Substitutions in an antibody Fv modelled against ribosomal protein eL22

The target is large ribosomal subunit protein eL22 from Plasmodiophoridae: MAVTKRKTEKVPAGKKSAVKLSINCEVPVADGIFDMAAFETYLNERIKINGKTGVLGDNVVLSRDGKAVNVQCNIQFSKRYLKYLTQKFLKKHQLRDYIRVIADTKTSYKLKYFSIEKKEDEGK

The starting Fv is: VH: EVQLVESGGGLVQPGGSLRLSCAASGFTFSNYWMVWVRQAPGKGLEWVAFILTKSSSPYYADTMKGRFTISRDNSKNTLYLQMNSLRAEDTAVYYCTRFRLTDSILDVWGQGTLVTVSS VL: DIQMTQSPSSLSASVGDRVTITCSASSSVYRVYWYQQKPGKSPKPWIYRTSNLLSGVPSRFSGSGSGTDFTLTISSLQPEDFATYYCQHQEYFIITFGQGTKVEIK

Folding the sequences together gives this model.
């Protein structure tokens, strides 16, 4: 199904809400336990547009900038949806229990560790 | 108290197979990532494989891919290394070691088990 | 893949000497880790994230460096410090060790 090719560079008036979001993965990347390429691939495959995955087109552009993944959106794409997908990726890769997705700026998140192992191993 | 004990090493012919086991005690095994590291006699440390908390997340050194399989049984507190198509250069002491996320370091090591591949 | 090369491969030193071991990466890395191994024994964690000593590691040890060049320094060598030291880097769960530096008594 060859649905569309973008024919015009004009942005419709309703595209004033275009936004750039990011997730800073610096800490776990520097520690060598987070795969940025796999994360970008996951987002590219899992972001839904009109209820469908794998069809980002020109509506959502993913890029990597050092230790962050950037999401450039021409449509409504919530910061909370980005957090949700990031948490799903962390769970798929067995990192959810060790890494939290924390708000950093109005348009960004960062990955941060939390520790659970010492208290559980010591008991009470 | 925290302990890792490797077993299953021995003498095996080239092309043969061997399964190493590592028994863990003194900590909640299912919460920790685990690693195999080997050391040929008189040589340095060489990473073999890395596994997260479930067997579905293994990582291998390139030279081991396709021949070695890391796995774990969290109900038995045991880490495994299945080694197939063994070669003379696989002769080494094999260490089971624990990855500690807070420091990102291999913090607990077993005494190792010797694998000798010789005809 | 990134290779870690230690220098020297071995050294002889006297008690009280200042000893410096270098670890060079083939390209820039964020952090290195150090392990001590005595003959017939398993490695011990020694320094994490380049410069932080593990609990129980004597203060005469220090780690430093950035980019491609990292060092482990012993300010005044003691008899219990004679061992082989390994640097280590990791990236995307891939672990790479240096070839080791053996520190021997003179």
């Amino acid at each position: 199904m060859a649905v569309t090719k973008r024919k015009t560079e004009k942005v419709p008036a309703g595209k004033k809400s275009a936004v750039k979001l990011s997730i800073n993965c610096e800490v776990p990347v520097a520690d060598g336990i987070f795969d940025m390429a796999a994360f970008e691939t996951y987002l590219n495959e899992r972001i839904k547009i009109n209820g469908k995955t794998g069809v980002l087109g020109d509506n959502v552009v993913l890029s990597r900038d050092g230790k962050a993944v950037n999401v450039q959106c021409n449509i409504q794409f919530s910061k909370r949806y980005l957090k949700y997908l990031t948490q799903k990726f962390l769970k798929k890769h067995q990192l959810r229990d060790y890494i939290r997705v924390i708000a950093d700026t109005k348009t960004s998140y960062k990955l941060k560790y939390f520790s659970i192992e010492k208290k559980e191993d010591e008991g009470k | 108290e925290v302990q890792l004990v490797e077993s299953g090493g021995g003498l095996v012919q080239p092309g043969g197979s061997l399964r190493l086991s590592c028994a863990a005690s003194g900590f909640t095994f299912s919460n920790y990532w685990m690693v195999w590291v080997r050391q040929a006699p008189g040589k340095g440390l060489e990473w073999v494989a890395f596994i997260l908390t479930k067997s579905s997340s293994p990582y291998y050194a390139d030279t081991m891919k396709g021949r070695f399989t890391i796995s774990r049984d969290n109900s038995k507190n045991t880490l495994y290394l299945q080694m197939n198509s063994l070669r003379a250069e696989d002769t080494a002491v094999y260490y089971c070691t624990r990855f500690r996320l807070t420091d990102s370091i291999l913090d607990v090591w077993g005494q190792g088990t010797l694998v000798t591949v010789s005809s | 893949d990134i290779q870690m090369t230690q220098s020297p491969s071995s050294l002889s030193a006297s008690v009280g000497d200042r000893v410096t071991i270098t670890c060079s990466a083939s390209s820039s890395v964020y952090r290195v880790y150090w392990y001590q191994q005595k003959p017939g024994k398993s490695p011990k964690p020694w320094i994490y994230r380049t410069s932080n000593l593990l609990s129980g590691v004597p203060s005469r040890f220090s780690g430093s460096g950035s980019g491609t060049d990292f060092t482990l320094t012993i300010s005044s060598l003691q008899p219990e410090d004679f061992a082989t030291y390994y640097c280590q880097h990791q990236e995307y769960f891939i672990i790479t060790f240096g070839q080791g530096t053996k520190v021997e008594i003179k």

The site comprises V29 to D35, G66 and K67, a patch around Q94, L95 and Y98, and the C-terminal stretch from Y113 onward. H: and L: mark the antibody's heavy and light chains, each numbered sequentially; unprefixed residues are the target's. All structures and binding effects here are computed, not measured. Each mutant is made from and compared with the working design, the best so far.

H:R100L/L:Y30A leaves predicted affinity about the same. H:R100 only grazes E117, and leucine finds no lasting partner. L:Y30, in CDR-L1, lies against V29, A30 and K67, whereas alanine reaches only A30, so the ring's extra reach seems dispensable. Neither substitution is kept.

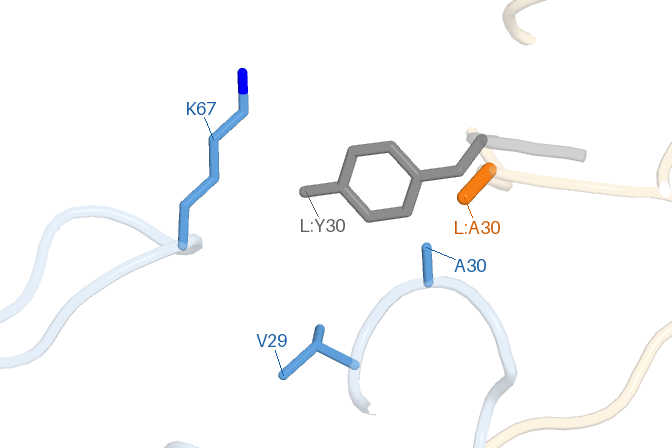
L:Y30A beside V29, A30 and K67, with the old side chain gray, the new one orange and target residues blue. Only one of the repeated predictions is pictured each time, with dashes for its possible hydrogen bonds; the text goes by what most predictions agree on, which may be fewer bonds.

With L:Y30D/L:R31M, predicted affinity decreases, and the pair is dropped. The mutant cannot be placed reliably, so its contacts are unknown. Methionine cannot reproduce the L:R31 salt bridge to D31, however, and the new aspartate brings negative charge near that acid; either could be costly.

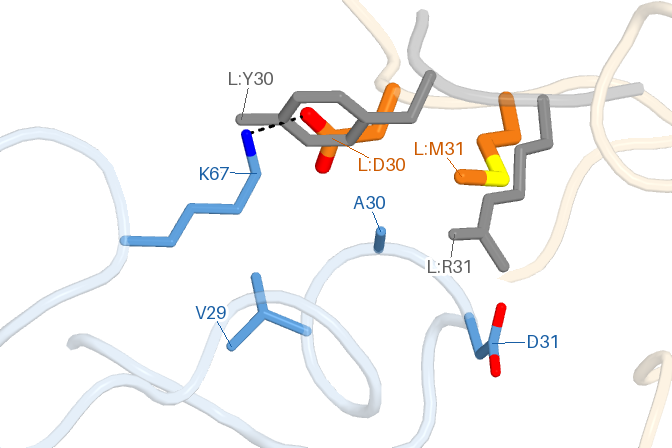
L:Y30D/L:R31M with V29, A30, D31 and K67.

H:Y32H/L:Q90R is expected to reduce affinity and is not retained. Beforehand, H:Y32 in CDR-H1 touches E117 and hydrogen-bonds to D121, while L:Q90 in CDR-L3 bonds to the D31 backbone. The mutant's pose is too uncertain to show which change matters.

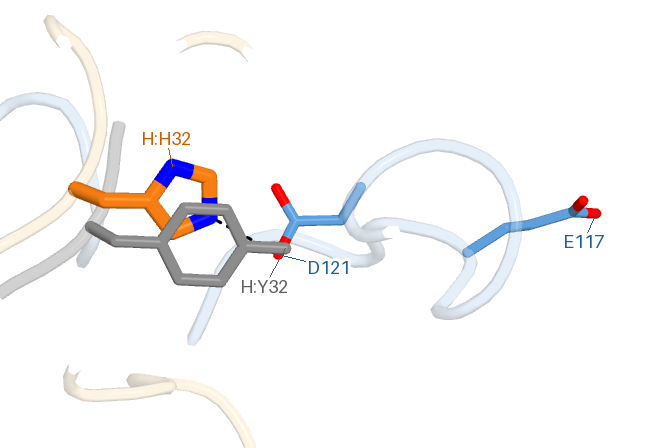
H:Y32H with E117 and D121.

Predicted affinity increases with H:G26Y/H:S57V, which becomes the working design. In CDR-H2, valine replaces serine's hydrogen bond to Q94 with nonpolar contact. The tyrosine merely brushes E122, where glycine had no partner, and H:N31 now meets I116. Added surface contact may help, but neither substitution can be credited alone.

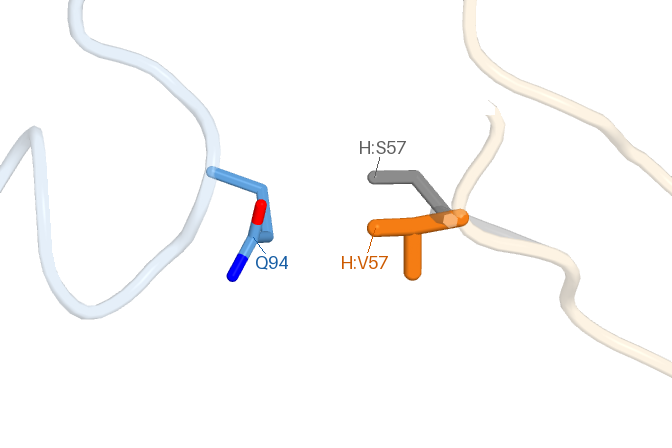
H:S57V beside Q94, with the old binder laid onto the new pose.

H:S56T/L:Y92N is expected to enhance affinity, and both changes are carried forward. H:S56 has no steady contact in the working design, while threonine hydrogen-bonds to Q94, perhaps because branching restrains its hydroxyl. L:N92 keeps tyrosine's backbone bond to G32 and its contact with D35, so the ring appears unnecessary. H:W33 also gains contact with L95, and L:F93 a backbone bond to G32.

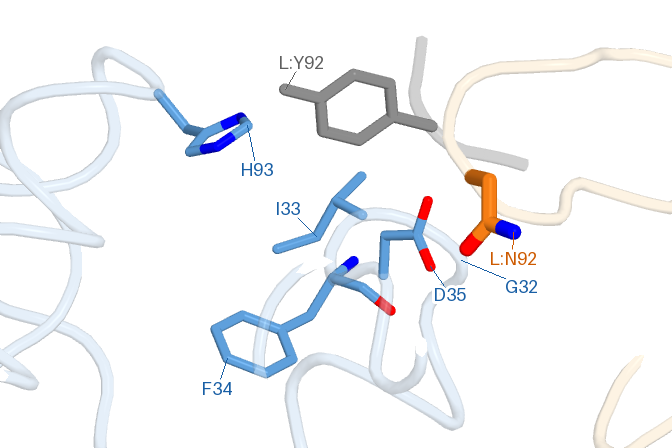
L:Y92N with G32, I33, F34, D35 and H93.

For H:N31M/H:L101Y, predicted affinity is essentially unchanged, and the working design stands. Methionine reaches K119, where asparagine only skimmed Y98 and I116. In CDR-H3, tyrosine keeps leucine's contacts with Y98 and Y113 and adds I116 and a hydrogen bond to the F114 backbone, but loses I33 and a backbone bond to E117. The gains and losses may cancel.

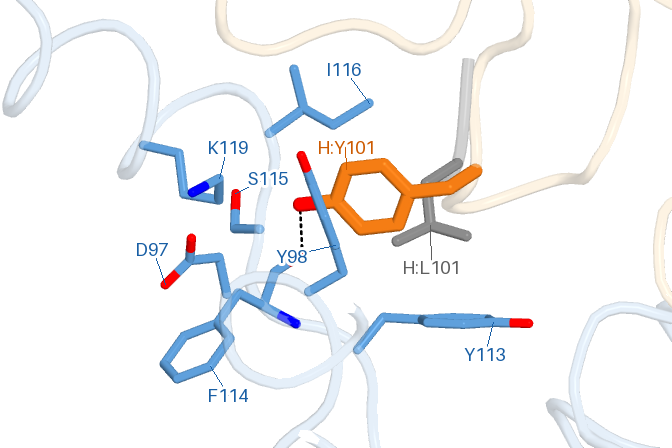
H:L101Y with D97, Y98, Y113, F114, S115, I116 and K119.

Predicted affinity is far lower for H:Y26F/H:W33R, which is discarded. Neither ring at H:26 holds a steady contact, so suspicion falls on H:33. Tryptophan covers I33, L95 and Y98, whereas arginine offers only a hydrogen bond to the Q94 backbone. New bonds from H:T53 to Q94 apparently cannot make up for uncovering that hydrophobic patch.

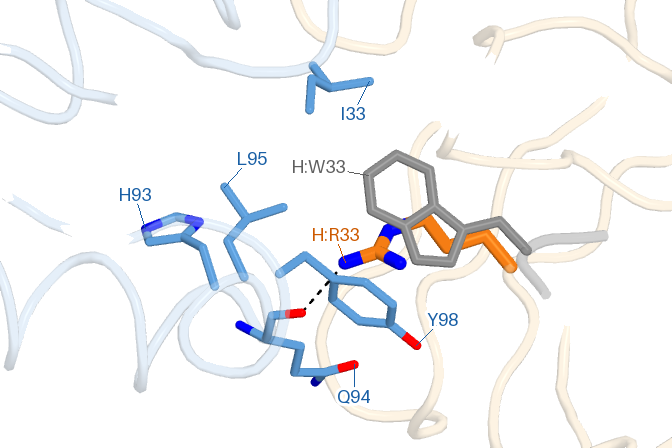
H:W33R with I33, H93, Q94, L95 and Y98.

H:L101G/H:S104T lowers predicted affinity and is also set aside. Glycine preserves the backbone bond to E117 but gives up leucine's contacts with I33, Y98 and Y113. Threonine still touches D31, without serine's hydrogen bond. The missing hydrophobic side chain is a plausible cause, though the two effects are not separated.

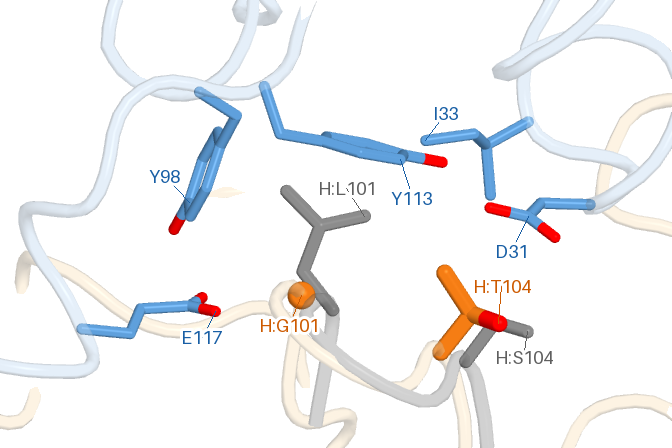
H:L101G/H:S104T with D31, I33, Y98, Y113 and E117.

With H:S104A/L:Q90R, predicted affinity is higher, giving a new working design. Alanine stays against D31, so the serine's hydrogen bond seems expendable. Arginine keeps glutamine's bond to the D31 backbone and adds contact with G32; its charge may also suit this acidic region. L:Q90R fared worse alongside H:Y32H, which suggests that the histidine or the earlier background was responsible there.

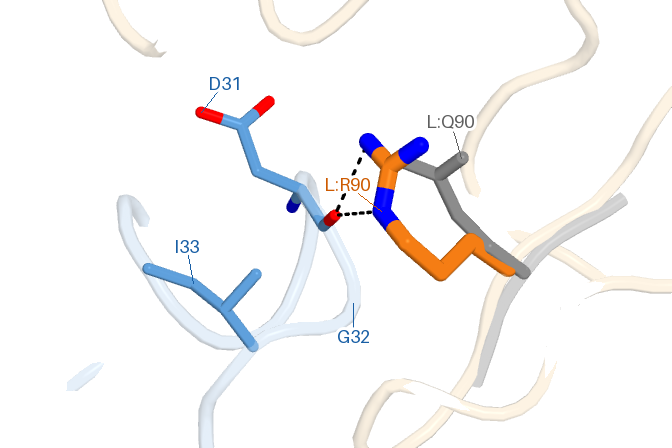
L:Q90R with D31, G32 and I33.

H:Y32S/L:Y30V makes little difference to predicted affinity and is not adopted. H:Y32 has no stable contact by now, nor does serine. Valine at L:30 retains A30 but loses V29, K67 and tyrosine's hydrogen bond to the G66 backbone. As with alanine, a small nonpolar residue seems sufficient here.

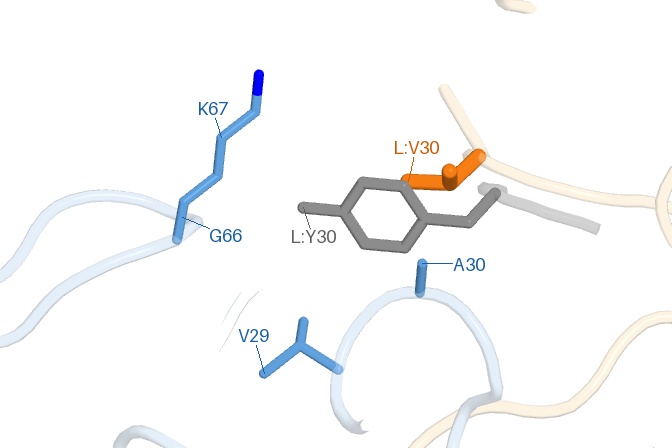
L:Y30V with V29, A30, G66 and K67.

Predicted affinity decreases for H:Y26K/L:F93L, so the working design stays. Lysine brushes D121 instead of E122, and leucine keeps phenylalanine's backbone bond to G32 and its contact with I33. H:W33 loses a hydrogen bond to Y98, but so it did in the preceding, neutral mutant. The contacts do not explain this decline.

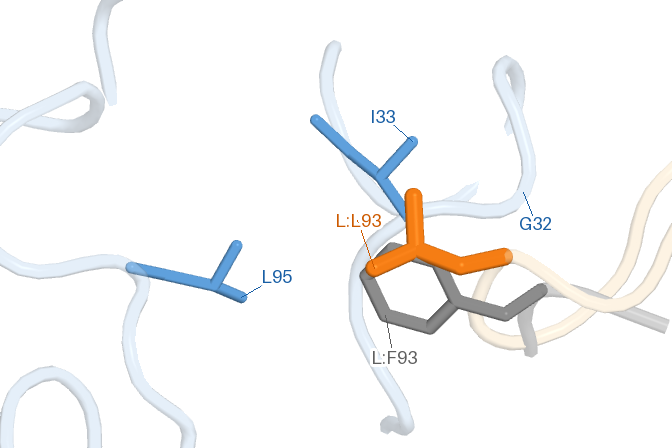
L:F93L with G32, I33 and L95.

H:K54H/H:L101Y is expected to leave affinity much as it is, and is not kept. H:54 remains peripheral, its faint contact shifting from Q94 to D97 and Y98. Tyrosine at H:101 again adds I116 and the bond to the F114 backbone while keeping Y98 and Y113. With two different partners, then, it brings no evident advantage over leucine.

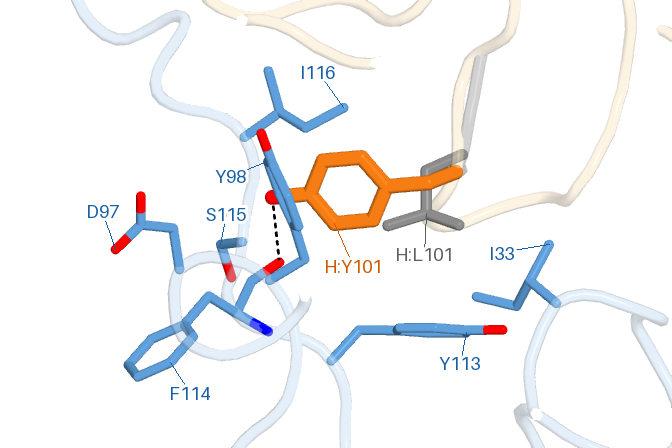
H:L101Y with I33, D97, Y98, Y113, F114, S115 and I116.

Predicted affinity falls sharply with H:K54G/L:R90N, and the mutant is rejected. Glycine, like lysine, hardly meets Q94. The shorter, neutral asparagine loses arginine's bond to the D31 backbone and only grazes D31 and G32. That is the likelier cause, although glycine could also loosen CDR-H2.

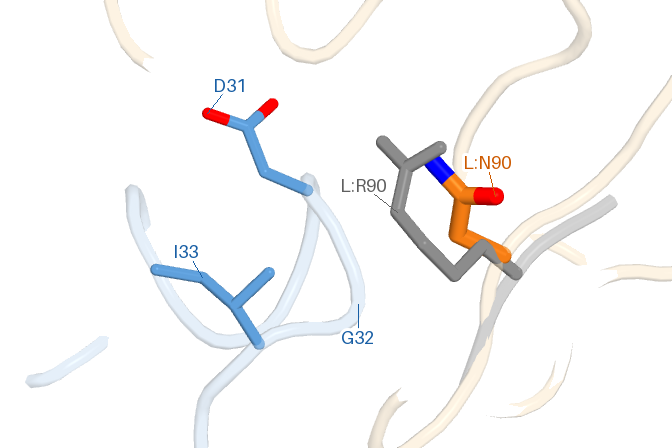
L:R90N with D31, G32 and I33.

H:Y26M/H:V57T has no clear effect on predicted affinity, and the working design is retained. Methionine loses tyrosine's marginal contact with E122. Threonine rests against Q94 and hydrogen-bonds to it, where valine now only skims it, yet the extra bond brings no apparent net benefit.

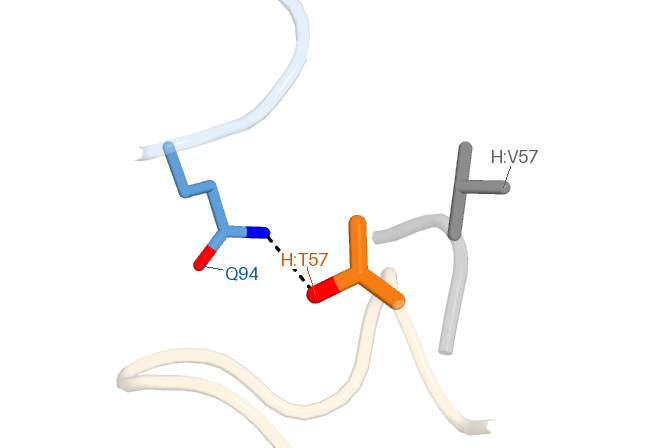
H:V57T beside Q94.

The best design carries H:G26Y/H:S56T/H:S57V/H:S104A/L:Q90R/L:Y92N. Its predicted affinity is far higher than that of the starting Fv, and its interface is modelled with moderate confidence.

Its sequence is: VH: EVQLVESGGGLVQPGGSLRLSCAASYFTFSNYWMVWVRQAPGKGLEWVAFILTKSTVPYYADTMKGRFTISRDNSKNTLYLQMNSLRAEDTAVYYCTRFRLTDAILDVWGQGTLVTVSS VL: DIQMTQSPSSLSASVGDRVTITCSASSSVYRVYWYQQKPGKSPKPWIYRTSNLLSGVPSRFSGSGSGTDFTLTISSLQPEDFATYYCQHRENFIITFGQGTKVEIK

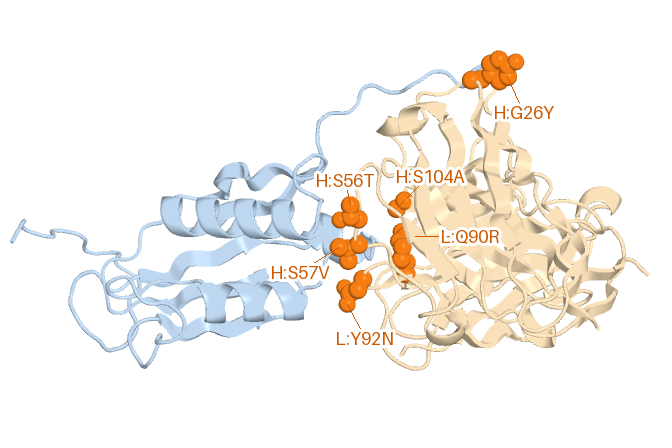
The final complex, with the target pale blue, the binder pale orange and side chains that differ from the start as orange spheres.

The predictions favor a binder that holds two features of this target. One is the hydrophobic surface of I33, L95, Y98 and Y113, best covered by tryptophan at H:33 and a substantial side chain, leucine or tyrosine, at H:101. The other is the D31–G32 turn, with salt bridges from L:R31 and L:R49, a long arginine at L:90 reaching the backbone, and main-chain bonds from L:92 and L:93. Phenylalanine is the safer choice at L:93, and alanine suffices at H:104.

The rim is more permissive: L:30 accepts small nonpolar residues, H:57 valine or threonine, and extra contacts toward the C-terminal stretch do not reliably help. Since every substitution was tested in a pair, individual assignments remain inferences. On that basis, avoid putting charge on the hydrophobic patch, stripping the side chain from H:101, shortening L:90 to asparagine, or making the surface opposite D31 more negative.